# Side-chain substitutions in a minibinder against dihydrofolate reductase

The target was dihydrofolate reductase from a Rhodospirillaceae bacterium.

Target sequence: MTKMIQGLNLIIVVAIADNGVIGAKGGLPWKISSDLKRVKELTTGKVLLMGRRTYDSIGFPLPNRKTIVLTSDLKFSVPGVSVYRTFSEALVSACYEAIEMGTNQVIAFGGRSIYANAIPLAQTIYKTEVHCSPIGETYFPEYDDAEWTETERQFFPANDKDESAFSFVQLDRKTER

Starting binder sequence: EKEKIEKFIKFLEELAKKLKKDGNKKDYKYVEKVYKKFKKLFKNNKDNYEEIKKKMKKIIKKL

Structure prediction before any mutation:
Amino acid sequence: MTKMIQGLNLIIVVAIADNGVIGAKGGLPWKISSDLKRVKELTTGKVLLMGRRTYDSIGFPLPNRKTIVLTSDLKFSVPGVSVYRTFSEALVSACYEAIEMGTNQVIAFGGRSIYANAIPLAQTIYKTEVHCSPIGETYFPEYDDAEWTETERQFFPANDKDESAFSFVQLDRKTER
Amino acid sequence: EKEKIEKFIKFLEELAKKLKKDGNKKDYKYVEKVYKKFKKLFKNNKDNYEEIKKKMKKIIKKL
Repeated sequence: MTKMIQGLNLIIVVAIADNGVIGAKGGLPWKISSDLKRVKELTTGKVLLMGRRTYDSIGFPLPNRKTIVLTSDLKFSVPGVSVYRTFSEALVSACYEAIEMGTNQVIAFGGRSIYANAIPLAQTIYKTEVHCSPIGETYFPEYDDAEWTETERQFFPANDKDESAFSFVQLDRKTER
Repeated sequence: EKEKIEKFIKFLEELAKKLKKDGNKKDYKYVEKVYKKFKKLFKNNKDNYEEIKKKMKKIIKKL
């Protein structure tokens, strides 16, 4: 029984390998330049909600986006980055910031813990399926496929800038009817 | 502006209900507290949306 949050969209943006891996040693185990471009298009002008490990792997607040980092580290401080210790605090602040920015979208940007907390609340998953099976340590959380409808899919072969074939996929949460 | 504030207050109410249903007592208490503060601010300052937004921002920063 999933309750829709009115007037605000929590959206998951994630790249997932065919074996479920989303990260290795705090980074991505693939290089897909086309996914980076898509992610920029999906996230510019929005609020990004992420964990500390994800922030550290990026290394700086992405321009033209509001970055919110969830961490228990009281000493973590970066100019322009808002920091909270619980998902609910971060989500409340992210939603307020989104409204002030004139967007209705908050992006759950990773890692696993952020995705796990976001899944029960999210309306859309923008998933990049990376068609490889790398060794990795971090996996996307389990979710009930029956709750989601695939509404878009586009396959791309590997090329000189994209190490593997990949697919851009949109999943929308089914309405409870 | 009124519609944006109402959207946010409604979001907080729904989030609190979800957290309570899930048994997440700590986060429920936090979100419920914020919801009640914002609902009261909205009621007490109906025609002064800039003041409401200013106070809401202060509440969020302190929490």

All structures, and the effect of every sequence change, were inferred from computational predictions rather than measured.

## The target helix around Y96

The first design introduced V31A/K53L into the starting binder, the initial incumbent. V31, in helix 2, grazed target S88 and V92, while K53, in helix 3, made a backbone hydrogen bond with target Y96 and a salt bridge with E100. Predicted affinity stayed about level, and the incumbent remained. In a shifted pose, A31 grazed only S88, and L53 kept the hydrogen bond but exchanged the salt bridge for packing against target I99. The salt bridge therefore seemed dispensable.

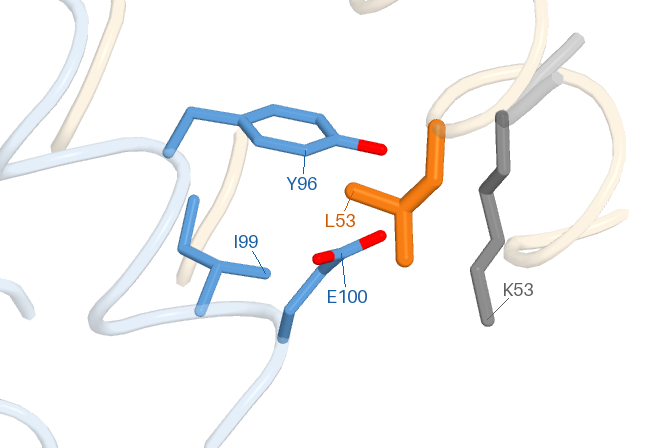
K53L beside target Y96, I99 and E100, with the old side chain gray, the new one orange and target residues blue. Only one of the repeated predictions is pictured each time, with dashes for its possible hydrogen bonds; the text counts only contacts that most of the models share.

V34L/K53S changed the same lysine, along with a helix 2 valine that lightly touched target V92. This variant gained greatly in predicted affinity and became the incumbent. L34 still only brushed V92, and S53 scarcely reached target Y96 and E100. Elsewhere, binder K4 gained a hydrogen bond to the E100 backbone, and binder F11 and L63 settled against V92. The benefit may have come from better seating overall, with neither substitution separately responsible on this evidence.

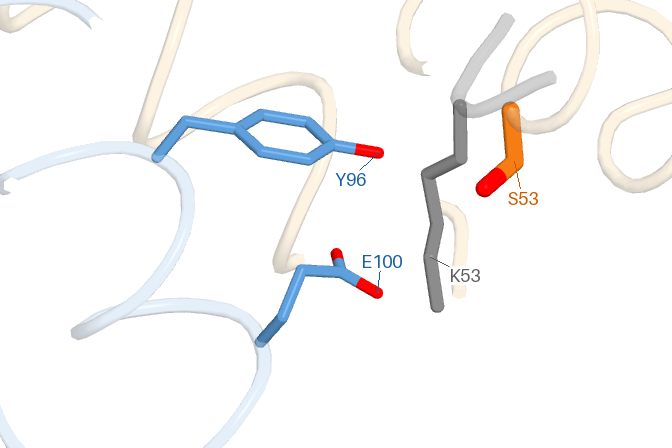
K53S near target Y96 and E100.

K4L/F8I/E14M altered helix 1. K4 had engaged target I99 and E100, F8 lay across V92, C95, Y96 and I99, and E14 touched I5 and Q6. The substitutions were predicted to make the binder far less potent at binding than the incumbent, and were discarded. The variant could not be placed reliably on the target. Losing the lysine's hydrogen bond and replacing a broad ring with a β-branched side chain were both plausible causes.

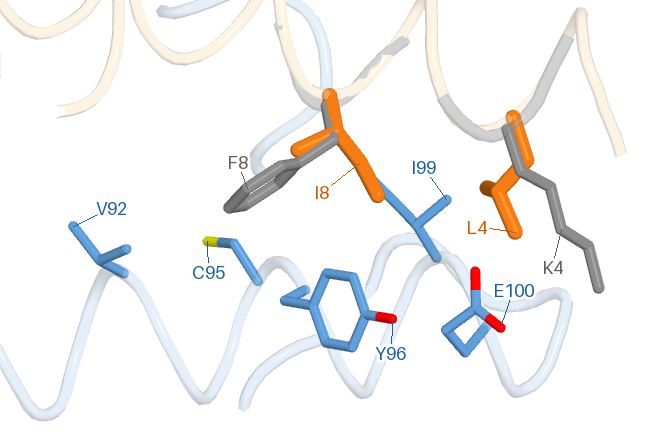
F8I and K4L, laid onto the earlier design's pose, with target V92, C95, Y96, I99 and E100.

K57R/I60L/L63N addressed the binder's C-terminal end. K57 grazed target Y96, I60 packed against S93 and Y96 and made a backbone hydrogen bond with Y84, and the terminal L63 contacted Y84, E89 and V92. Modelled binding was roughly equivalent, so the incumbent stood. R57 packed against Y96 and formed a salt bridge with target E100, but L60 retained only Y96, and N63 made just glancing contacts. Gains and losses may have cancelled.

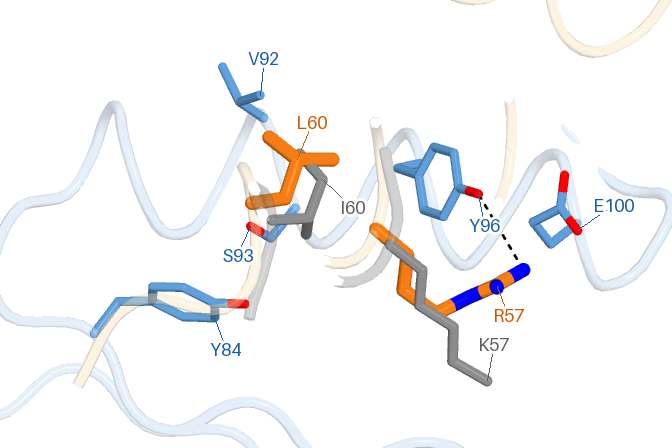
I60L and K57R with target Y84, V92, S93, Y96 and E100.

I60L/K61A/L63N repeated the changes at 60 and 63, this time replacing a helix 3 lysine that had no stable target contact. Predicted affinity was neither clearly gained nor lost, and the design was not retained. L60 again rested on target Y96, while N63 packed against Y84 and A61 brushed it. Because R57 was absent, its salt bridge was apparently not needed to offset I60L/L63N.

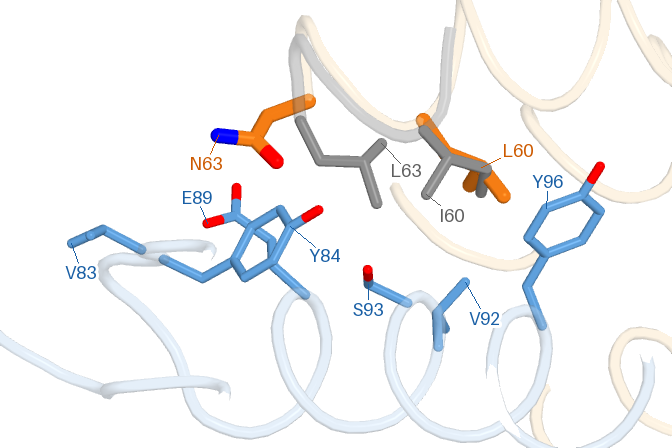
I60L and L63N with target V83, Y84, E89, V92, S93 and Y96.

## Binder helix 1 and the surrounding surface

F8M/K10N/K18F changed the ring spanning target V92 to I99 and the lysines that touched target Q6 and L121, respectively. Affinity was expected to stay put, leaving the incumbent in place. M8 preserved the phenylalanine's partners, N10 still met Q6, and F18 extended its contacts to target M1 and P120, although binder M56 left Y96. A flexible hydrophobic chain could apparently stand in for the ring at position 8.

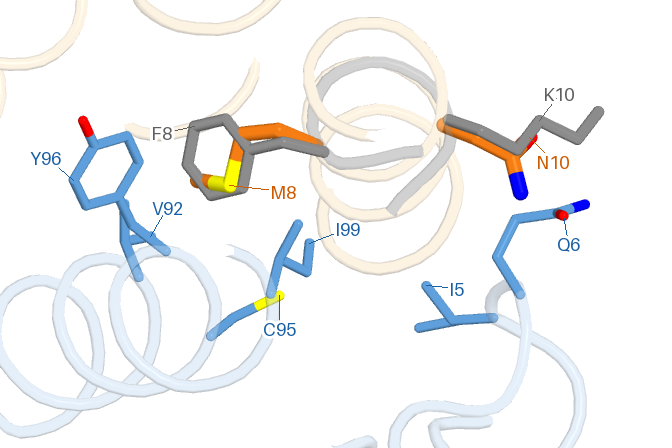
F8M and K10N with target I5, Q6, V92, C95, Y96 and I99.

K4Q/I60F replaced the lysine bonded to the target E100 backbone and the isoleucine lying on target S93 and Y96. Predicted affinity fell sharply relative to the incumbent, which was kept. Q4 touched only target I99. F60 packed against V92 and Y96 without the hydrogen bond to Y84, and binder L63 lost Y84 and V92. The ring may have crowded this end of the interface, but the lost bond at position 4 was also a candidate.

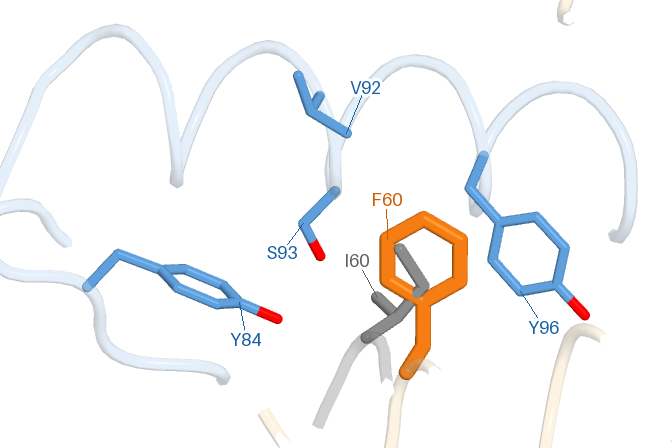
I60F with target Y84, V92, S93 and Y96.

In K18Q/L19Y/M56I, the original K18 contacted target L121, L19 in helix 1 had no persistent partner, and M56 in helix 3 rested on target Y96. The variant gained predicted affinity and became the incumbent. Q18 and I56 kept those contacts, while Y19 reached target S88 and L121. The larger tyrosine plausibly extended the packed surface, although its contribution was not isolated. The gain came despite binder E1 approaching the like-charged target E100.

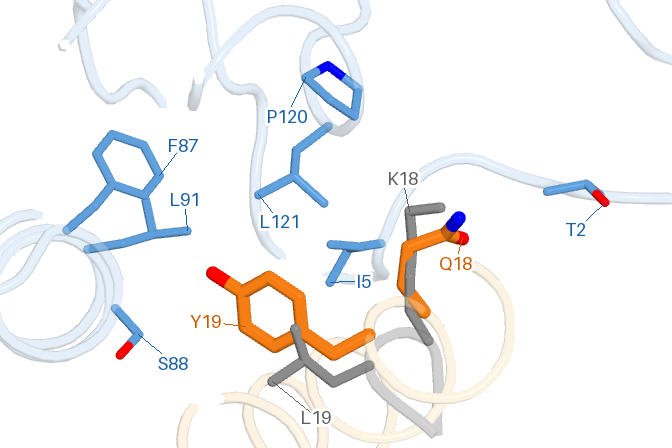
K18Q and L19Y with target I5, F87, S88, L91, P120 and L121.

F11V/K21R altered two more helix 1 positions. F11 had packed against target I5, L8, V92 and C95, and K21 formed a salt bridge with target E176. The pair was predicted to make binding more potent and was carried forward. V11 touched target G7 and C95, R21 had no lasting partner, and binder Y19 left S88. These contacts did not readily explain the improvement, though a smaller residue at 11 may have let the helix sit more comfortably.

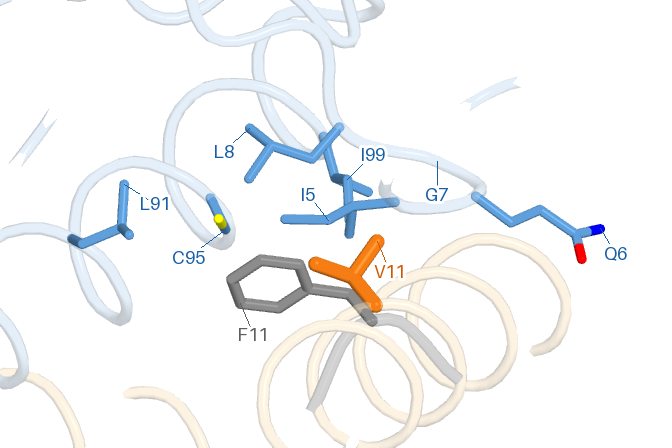
F11V with target I5, Q6, G7, L8, L91, C95 and I99.

F8L/E14R/Y30Q replaced the phenylalanine on the target helix, the glutamate beside target I5 and Q6, and a helix 2 tyrosine lying on target S88 and E89. It produced about equivalent binding in the prediction and was set aside. L8 kept C95, Y96 and I99 but lost V92. R14 hydrogen-bonded to Q6, and Q30 to S88 and E89. The added bonds brought no net benefit, perhaps because exposed polar groups are already well satisfied by water.

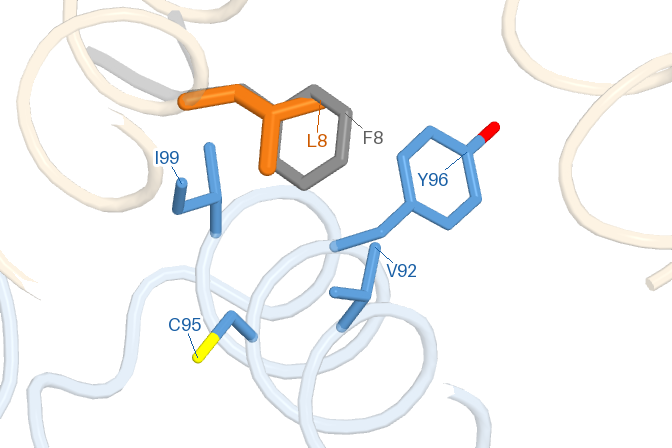
F8L with target V92, C95, Y96 and I99.

N24K/E32Y/L41I changed one loop residue and two in helix 2, none in sustained contact with the target. No appreciable affinity was predicted to be gained or lost, and the incumbent remained. The new side chains also made no sustained contact, which probably explained the tolerance. Binder Y19 regained target S88 without evident benefit.

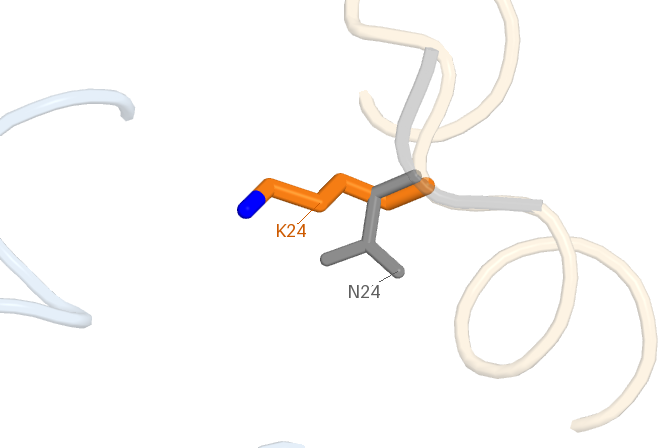
N24K, with no target residue close enough to be drawn.

## The stretch from target Y84 to E100

V11E/E14T/I60W spanned both ends of the binder. V11 contacted target G7 and C95, E14 contacted I5 and Q6, and I60 engaged Y84, S93 and Y96. Affinity was expected to decrease greatly, and the design was dropped. E11 hydrogen-bonded to the target L8 backbone but left C95, and T14 lost steady contact. W60 packed broadly and hydrogen-bonded to Y84, while binder K4 lost its bond to target E100. Either a charge in a largely nonpolar site or the bulky indole could have disturbed the fit.

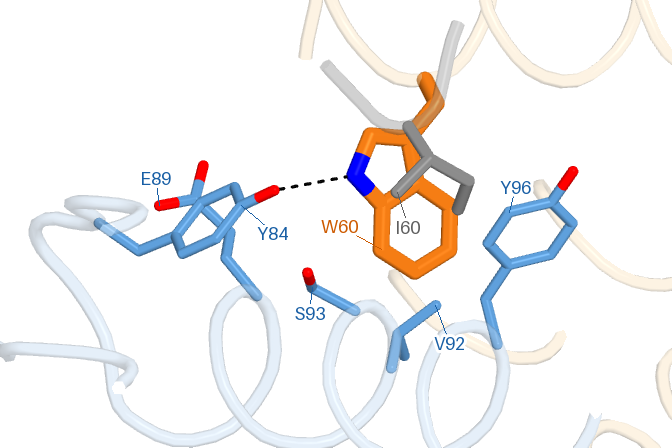
I60W with target Y84, E89, V92, S93 and Y96.

K7R/I60H changed a helix 1 lysine resting on target I99, together with the same isoleucine. Predicted affinity fell far below that of the incumbent, which was retained. R7 kept I99, and H60 added hydrogen bonds to target Y84 and S93. However, binder K4 lost its bond to E100, F8 left C95, and L63 left V92. Since leucine had been tolerated at 60 and every ring tried there accompanied a large loss, shape probably mattered more than hydrogen bonding, although no ring was tested alone.

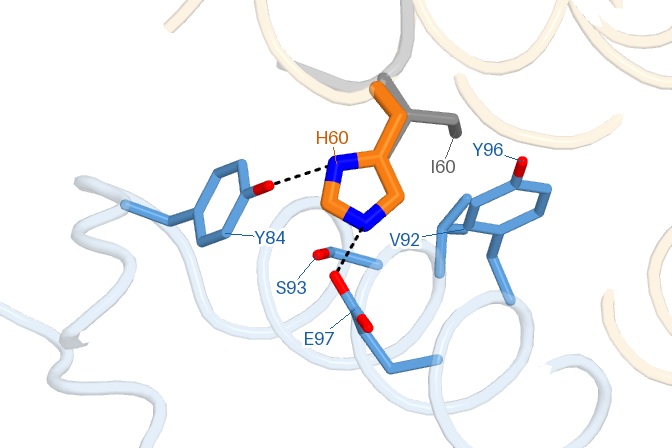
I60H with target Y84, V92, S93, Y96 and E97.

K4A/F8W/K10Y returned to the lysine at target I99 and E100 and the phenylalanine spanning V92 to I99, and also replaced a lysine that brushed target Q6. The variant lost much predicted affinity and was not kept. A4 only grazed target L8. W8 kept the phenylalanine's partners and added L8, and Y10 met target I5, but binder E14 lost I5 and Q6. The larger ring may have displaced helix 1, compounding the loss of the K4 hydrogen bond.

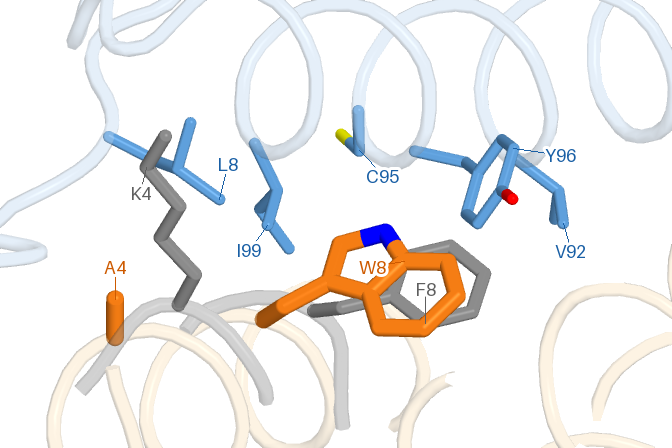
F8W and K4A, with the old binder laid onto the new pose, beside target L8, V92, C95, Y96 and I99.

F8H/D27L paired another change to that phenylalanine with replacement of a helix 2 aspartate hydrogen-bonded to target S88. It was predicted to make binding much less potent, so the incumbent stood. H8 kept target Y96 and I99 and hydrogen-bonded to E100, but left V92 and C95. L27 scarcely touched S88, and binder L15 lost target L121. A polar ring probably suited the hydrophobic patch poorly, and leucine could not replace the aspartate's hydrogen bond. Either could have caused the loss.

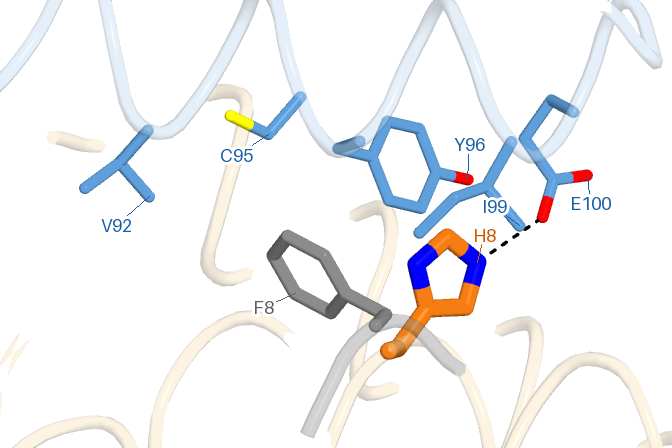
F8H with target V92, C95, Y96, I99 and E100.

R21K/K57R reverted an arginine that lacked a stable partner and replaced the lysine packed against target Y96. Modelled binding was about equivalent, and the incumbent was unchanged. K21 recovered its salt bridge with target E176, while R57 hydrogen-bonded to Y96 and formed a salt bridge with E100. These pairings seemed to add little, which indirectly pointed to F11V as the source of the earlier F11V/K21R gain.

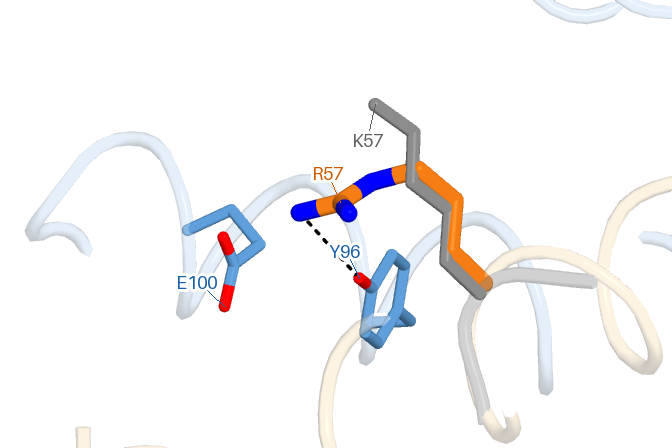
K57R with target Y96 and E100.

## The interface as a whole

The best design carried F11V/K18Q/L19Y/K21R/V34L/K53S/M56I. It had a confidently modelled interface and was predicted to bind far better than the starting binder.

Final binder sequence: EKEKIEKFIKVLEELAKQYKRDGNKKDYKYVEKLYKKFKKLFKNNKDNYEEISKKIKKIIKKL

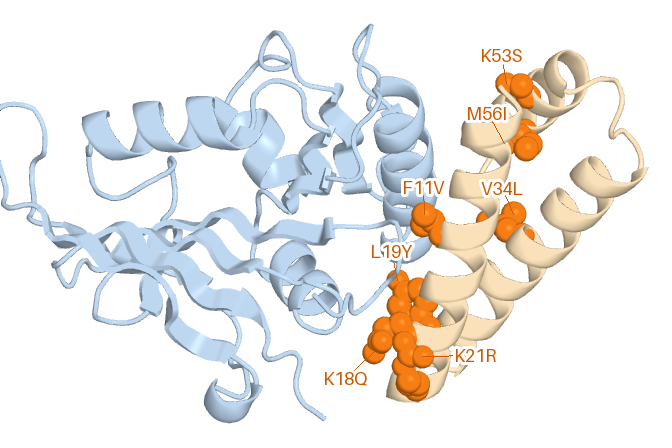
The final complex, with the target pale blue, the binder pale orange and side chains that differ from the start as orange spheres.

The predictions favored hydrophobic packing along target V92, C95, Y96 and I99, supplied by binder F8, L12, L34, I56 and I60. Position 8 accommodated phenylalanine, methionine or leucine, and position 60 isoleucine or leucine. A small nonpolar residue at 11 appeared to suit target G7 and C95, while binder L15, Q18 and Y19 covered target L121. The polar contacts that seemed worth preserving ran from binder K4 to the target E100 backbone and, less certainly, from binder D27 to target S88.

The predictions disfavored designs with a ring at 60, isoleucine, tryptophan or histidine at 8, glutamate at 11, or a replacement for K4, although each was tested only alongside other substitutions. Salt bridges from binder positions 21, 53 and 57 offered no evident advantage, and additional hydrogen bonds did not appear to compensate for a poorer fit.